How does a small protein hold on to a surface that is both greasy and charged? Our target, an ArsR family transcriptional regulator from Halobacteria, offers helices on which leucines and aromatic rings lie among glutamates, lysines and arginines. A binder has to cover the nonpolar parts without leaving charges stranded.

Here is the target: MGFESRSEDELEDLAGIYKGLSHEARLAILYGLSEDASLNQISDFLSITRGALQDHIEMLLDAELIYRPTDSGKTYDLTPLGEHLIKQLEDNEDDVLEALEELEEAETRLEEDYQAQLSGVEDEDLVDDKKLERKIHTEKWEEVAEKIRNLLNR

And here is our starting point, an 87-residue helical minibinder: SDDDDDDEDDEEFRRRMDDLFDEANDDDDYAYLIAIVASASDGLSEDRIINRYAFALHLFREKNPGNRPMRFLLLFPLFMQLQRLRQ

In silico complex, binder last:
């Protein structure tokens, strides 16, 4: 199934989930709720006010990762989606962070190699700068793909 | 002809991602791009998944340098999709 088969509404819902997950404070709220921490415990851990915490809560509600179980509005629980995502994060976070670090190291080396190639280019054989840029662009993303394959086979 | 269709689809994906990244301005746009990549890649063969995510990861680094949280969020669905394939 390609991205063109999804409705705009479905893509917007998915984007909301990724936006909800894109902040350290919001991840801490999700982990805290999964462990039955109170909102006061979570705001103390984050060293933020309850008002600042509430802003993050509203973003998590909009992402449908948490919900208000009662009309009182005093507590929040994880939705089934929120519970699933936190479990996936707990199971995979260390591996994903390690992969990101290794990728960043590889990208730094690739950038250094690219700059060395540019410093040595005075030859007529490289007269089309756009052609050289496309070749290097292709080499960079293909090297990223090869790094990912190597990480998966370790 | 099936393999040729997959290559054409992957080239079209890359062209569309280039265009979308050129227009992206903020975290809402980048979250939307992650959703597109994850949606477009799910269910493909392992090699095609890896190639699509690698292209997107490279674009994130080129167009939005320093946004490490978004690159983490892109790697996350990659790992989940590959885990499902390998089960």
């Amino acid at each position: 199934m390609g991205f063109e088969s999804r409705s705009e509404d479905e893509l917007e819902d998915l984007a909301g989930i990724y936006k909800g997950l894109s902040h350290e404070a919001r991840l801490a709220i999700l982990y805290g709720l999964s462990e039955d921490a109170s909102l006061n415990q979570i705001s103390d851990f984050l060293s933020i006010t309850r008002g600042a915490l509430q802003d993050h809560i509203e973003m998590l509600l909009d992402a449908e990762l948490i919900y208000r179980p009662t009309d009182s509005g005093k507590t929040y629980d994880l939705t089934p989606l929120g519970e699933h995502l936190i479990k996936q994060l707990e199971d995979n976070e260390d591996d994903v962070l390690e992969a990101l670090e290794e990728l960043e190291e590889a990208e730094t080396r690739l950038e250094e190699d690219y700059q060395a190639q540019l410093s040595g280019v005075e030859d007529e054989d490289l007269v089309d700068d756009k052609k050289l840029e496309r070749k290097i662009h292709t080499e960079k993303w293909e090297e990223v793909a090869e790094k990912i394959r190597n990480l998966l086979n370790r | 002809s099936d393999d040729d269709d997959d290559d054409e689809d992957d080239e079209e994906f890359r062209r569309r991602m280039d265009d979308l990244f050129d227009e992206a301005n903020d975290d809402d746009d980048y979250a939307y791009l992650i959703a597109i990549v994850a949606s477009a890649s799910d269910g493909l063969s392992e090699d095609r998944i890896i190639n699509r995510y690698a292209f997107a990861l490279h674009l994130f680094r080129e167009k939005n340098p320093g946004n490490r949280p978004m690159r983490f969020l892109l790697l996350f669905p990659l790992f989940m999709q590959l885990q499902r394939l390998r089960q």

All the structures are computed, and each change in binding is a model's prediction, with nothing measured. Every candidate mutates the working design, the best binder so far, and is compared with it.

## Candidate 1: position 76

With Phe76 to Leu, predicted affinity stays about where it was. In the binder's fourth helix, the phenylalanine touches the target's Gln88 and Leu89, while leucine reaches only Leu89. The full ring seems dispensable, but with no gain we keep it.

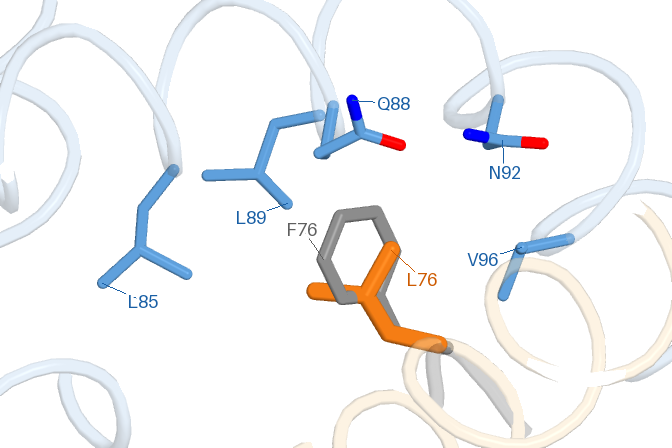
Phe76 to Leu near target Gln88 and Leu89, with the old side chain gray, the new one orange and target residues blue. These views use one predicted model apiece and draw its polar contacts as dashes; the text goes by what most predictions agree on, which may be fewer bonds.

## Candidate 2: positions 39 and 82

On this prediction, Ser39 to Leu and Leu82 to Ile would make binding stronger. In the second helix, Ser39 gives up a hydrogen bond to target Arg6, and the leucine settles against target Glu10, Leu11 and Leu14. Position 82 touches target Leu152 either way. New nonpolar contact at 39 is the likelier explanation, though the mutations are not tested apart. Both enter the working design.

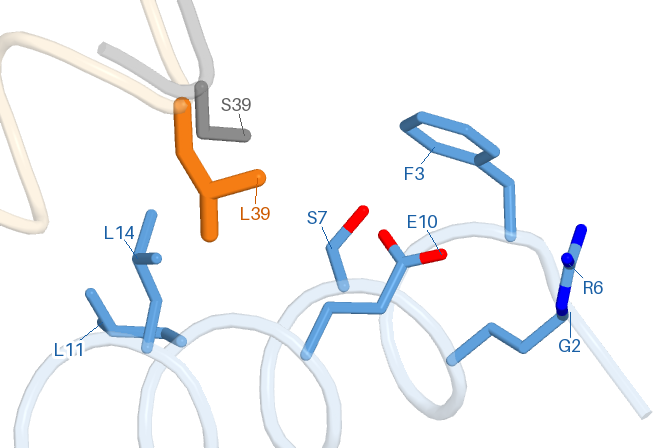
Ser39 to Leu, with target Arg6, Glu10, Leu11 and Leu14.

## Candidate 3: positions 35 and 50

Should the binder carry Ala35 to Leu and Ile50 to Leu, its predicted affinity will fall sharply. Ala35 lies against target Leu14 and Ala15, and Ile50, in the third helix, against target Ala145, Ile148, Arg149 and Leu152. After the change, the model cannot place the binder reliably, so we have no new contacts to read. Crowding at either site is plausible. We discard the pair.

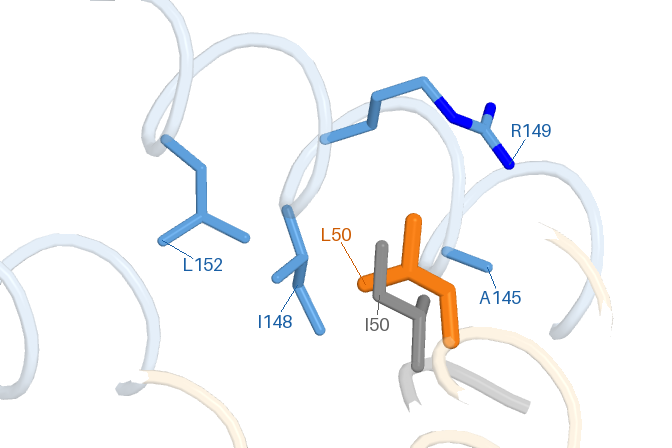
Ile50 to Leu, with target Ala145, Ile148, Arg149 and Leu152.

## Candidate 4: positions 34, 73 and 79

With Ile34 to Thr, Leu73 to Arg and Phe79 to Trp, computed affinity falls. Thr34 still touches target Tyr18. Arg73 hydrogen-bonds to target Ser22 but loses the leucine's contact with target Leu21. Trp79 adds target Leu151 to its neighbours Val96, Ala99 and Leu152. Perhaps the extra polarity at 34 and 73 costs more than the new contacts repay, but we cannot single out a mutation. None is kept.

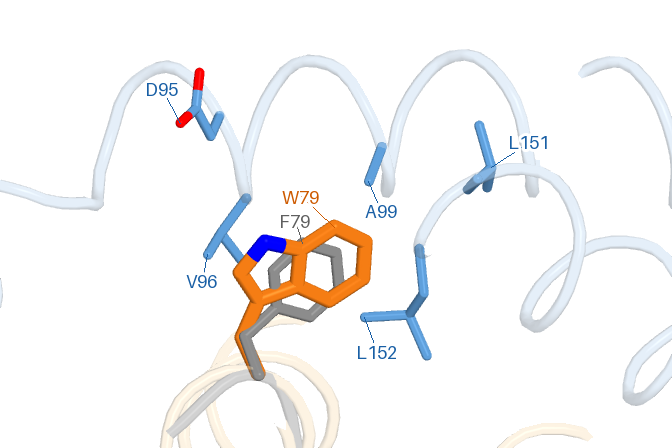
Phe79 to Trp, with target Val96, Ala99, Leu151 and Leu152.

## Candidate 5: positions 39 and 50

Leu39 to Phe with Ile50 to Leu is predicted to make binding much weaker. The ring at 39 leaves target Glu10 and Leu14 for Phe3 and Arg6. Leu50 loses target Ala145 and Leu152, and neighbouring binder Asn51 loses its hydrogen bond to target Arg149. Leu50 has now appeared in two large drops, suggesting that isoleucine's branching shape matters, although each time it has company. The working design stands.

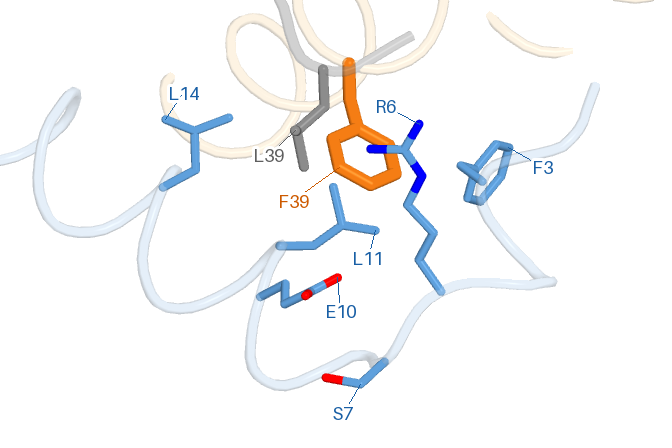
Leu39 to Phe, with target Phe3, Arg6, Leu11 and Leu14.

## Candidate 6: position 32

Should the binder carry Tyr32 to Arg, its expected affinity will hold roughly steady. Tyrosine covers target Leu11 and Ala15. Arginine keeps Leu11 and trades Ala15 for a salt bridge to target Glu12. Exposed ion pairs compete with water, which may explain the even exchange. Tyrosine stays.

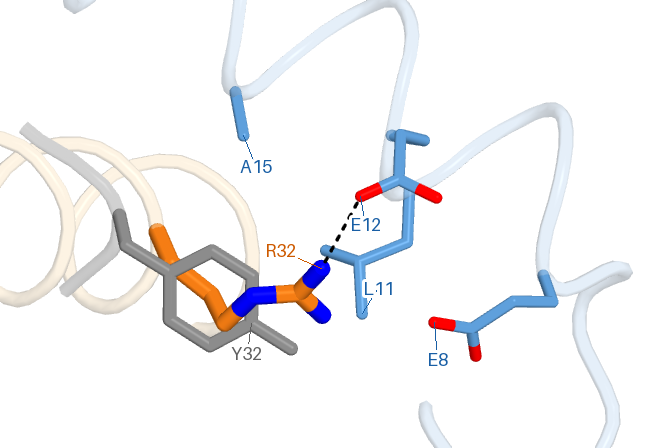
Tyr32 to Arg, with target Leu11, Glu12 and Ala15.

## Candidate 7: position 77

With Pro77 to Ser, predicted affinity rises. Both residues touch target Tyr18, but serine also hydrogen-bonds to it. Serine restores a backbone NH as well, which may steady the fourth helix. Elsewhere, binder Phe76 gains contact with target Val96, and Asp47 a backbone hydrogen bond to target Arg149. We carry this mutation forward.

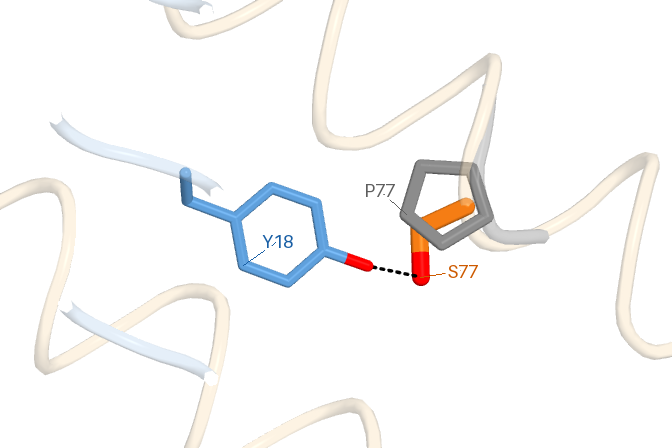
Pro77 to Ser beside target Tyr18.

## Candidate 8: position 72

On this prediction, Phe72 to Lys would make binding little different. The ring spans target Leu89, Glu93, Val96 and Leu97. Lysine lies along target Leu97 and Leu100 and forms a salt bridge with Glu24. Its hydrocarbon stem and charged tip may together make up for the ring. We keep Phe72.

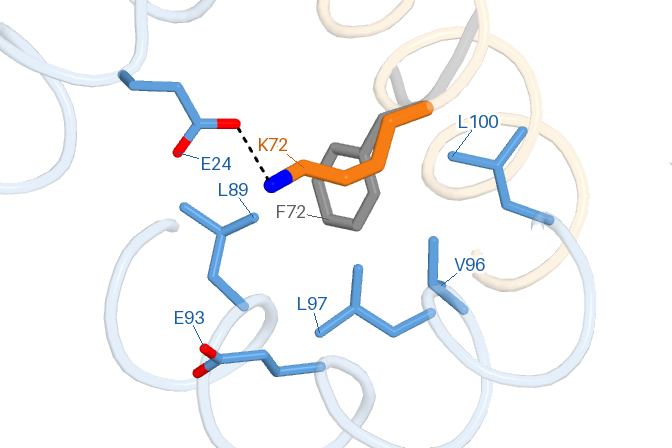
Phe72 to Lys, with target Glu24, Leu89, Val96, Leu97 and Leu100.

## Candidate 9: positions 54 and 70

Should the binder carry Ala54 to Glu and Met70 to Thr, its computed affinity will fall. Alanine sits against target Val144 and Ala145, whereas glutamate reaches to Trp141 and hydrogen-bonds to His137. Thr70 loses methionine's hold on target Ser22. A long, charged side chain may suit the nonpolar spot at 54 poorly, but either mutation could be responsible. Both are dropped.

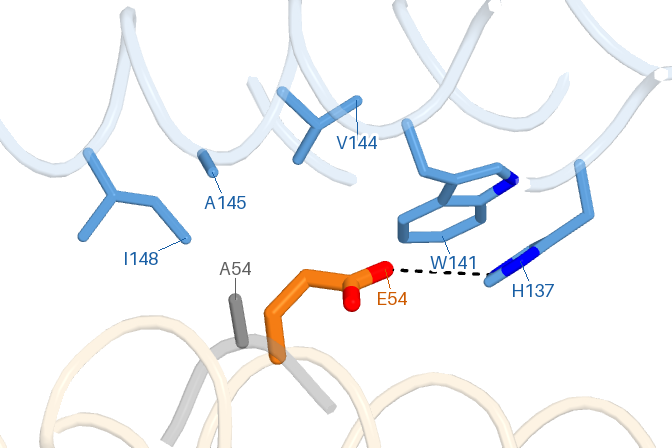
Ala54 to Glu, with target His137, Trp141, Val144 and Ala145.

## Candidate 10: positions 32 and 47

With Tyr32 to Phe and Asp47 to Gln, modelled affinity hardly moves. Phe32 retains target Ala15 but not Leu11. Gln47 makes no lasting contact, giving up the salt bridge and backbone hydrogen bond to target Arg149. Those links seem less important than they look, and we leave the working design alone.

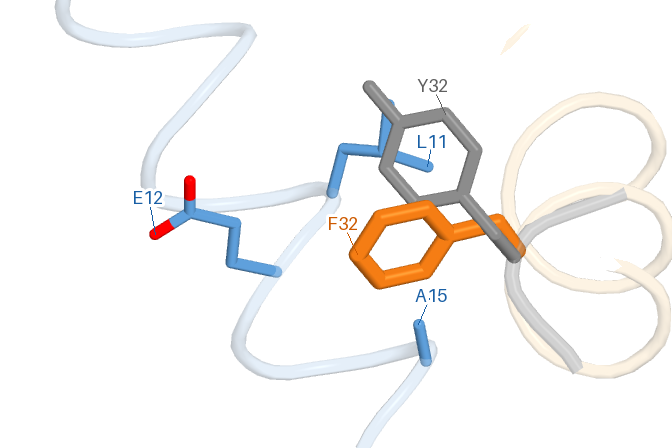
Tyr32 to Phe, with target Leu11 and Ala15.

## Candidate 11: position 76

Phe76 to Tyr is predicted to make binding about the same. The ring still meets target Gln88, Leu89 and Val96, and the new hydroxyl hydrogen-bonds to Gln88. That bond may only replace one to water. Phenylalanine remains.

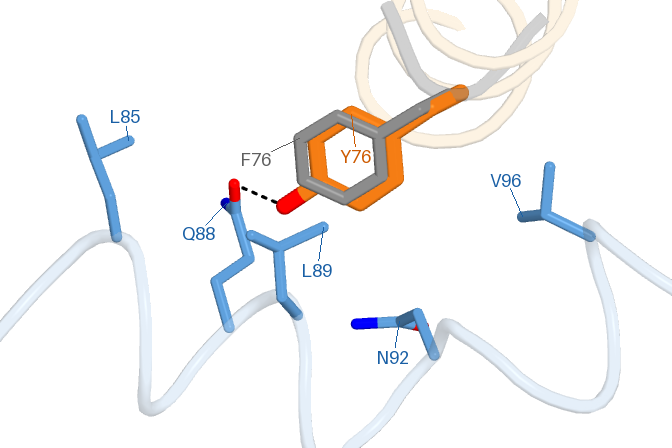
Phe76 to Tyr, with target Gln88, Leu89 and Val96.

## Candidate 12: positions 38, 69 and 70

Should the binder carry Ala38 to Val, Pro69 to Ile and Met70 to Phe, its predicted affinity will rise. Ala38 only grazes target Leu14 and Tyr18, and valine makes firm contact with both. Ile69 likewise closes on target Ser22, which proline only brushes, and Phe70 touches Ser22 as methionine does. Filling small gaps is a reasonable explanation, but the credit belongs to the group. All three are adopted.

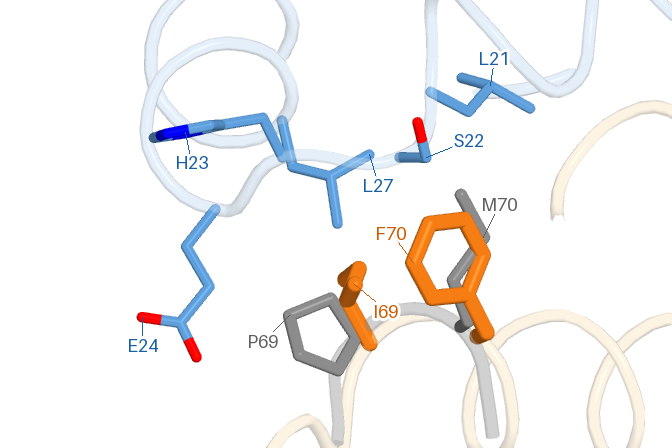
Pro69 to Ile and Met70 to Phe near target Leu21, Ser22 and His23.

## Candidate 13: position 54

With Ala54 to Ser, expected affinity stays about level. Serine keeps the contacts with target Val144 and Ala145, although binder Ile50 slips away from target Ala145 and Ile148. A small polar group appears tolerable here. We retain alanine.

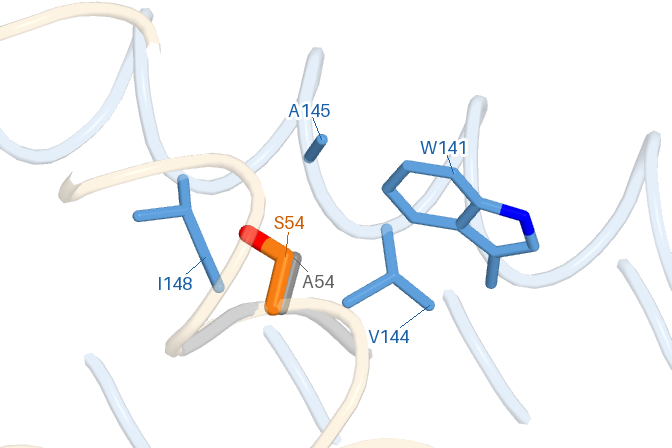
Ala54 to Ser, with target Val144, Ala145 and Ile148.

## Candidate 14: positions 32 and 80

On this prediction, Tyr32 to Arg and Met80 to Gln would leave binding much as it is. Arg32 keeps target Leu11 and Ala15 and adds salt bridges to Glu8 and Glu12. Gln80 hydrogen-bonds to target Gln88 and Asn92, which methionine simply touches, while binder Gln83 loses its own bond to Asn92. The polar exchanges seem to balance out, and neither mutation is kept.

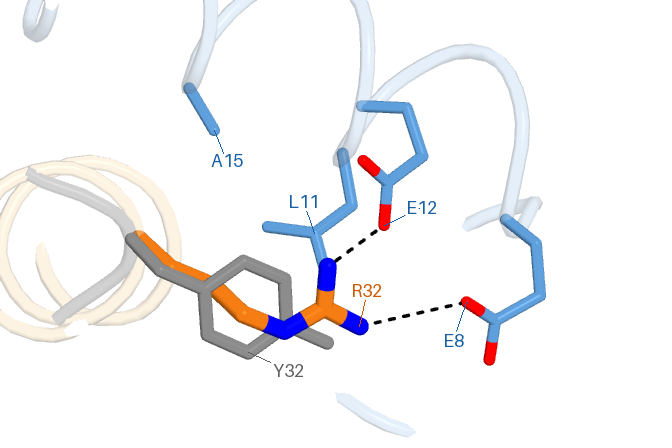
Tyr32 to Arg, with target Glu8, Leu11, Glu12 and Ala15.

## Candidate 15: position 40

Should the binder carry Ala40 to Gln, its computed affinity will hold about steady. Alanine touches target Phe3, and glutamine finds no stable partner, so this contact probably contributes little. Ala40 stays.

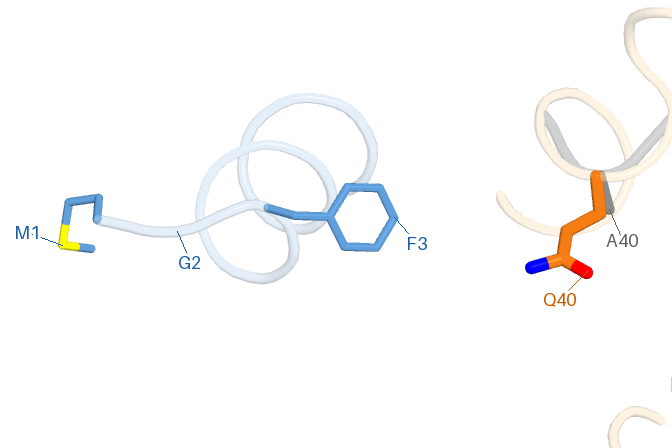
Ala40 to Gln near target Phe3.

## What the target asks for

The best design is candidate 12, which carries Ala38 to Val, Ser39 to Leu, Pro69 to Ile, Met70 to Phe, Pro77 to Ser and Leu82 to Ile. It is predicted to bind far better than the start, with a confidently modelled interface.

Its sequence is: SDDDDDDEDDEEFRRRMDDLFDEANDDDDYAYLIAIVVLASDGLSEDRIINRYAFALHLFREKNPGNRIFRFLLLFSLFMQIQRLRQ

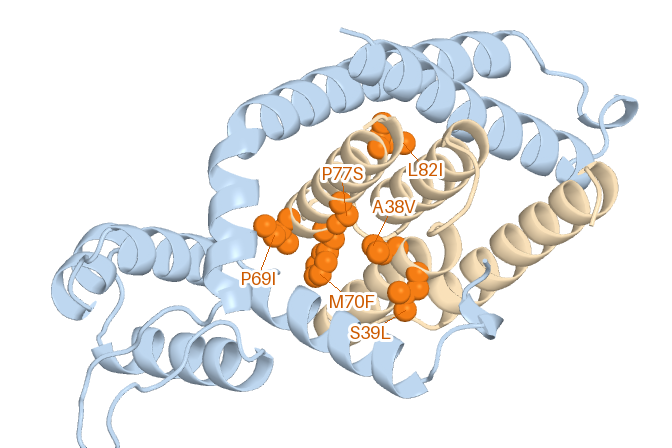
The whole final complex, with the target pale blue, the binder pale orange and side chains that differ from the start as orange spheres.

The predictions favor closely fitted nonpolar side chains along three binder helices. In the second, Ala35, Val38 and Leu39 cover the target's Leu11, Leu14, Ala15 and Tyr18 patch. In the third, Ile50 and a small residue at 54 fit the target helix running from Val144 to Leu152. In the fourth, Ile69, Phe70 and Leu73 surround target Ser22, Phe79 reaches target Val96 and Ala99, and Ile82 meets target Leu152. The clearest polar preference is serine at 77, hydrogen-bonded to target Tyr18.

Binder positions 32, 40, 47, 72, 76 and 80 appear forgiving, and the new salt bridges and hydrogen bonds tried among them bring no predicted gain. The predictions argue most against leucine at 50, alongside a larger residue at 35 or 39. They also disfavor the combinations that bring charge to 54 or 73, with the caution that none of these mutations is tested alone.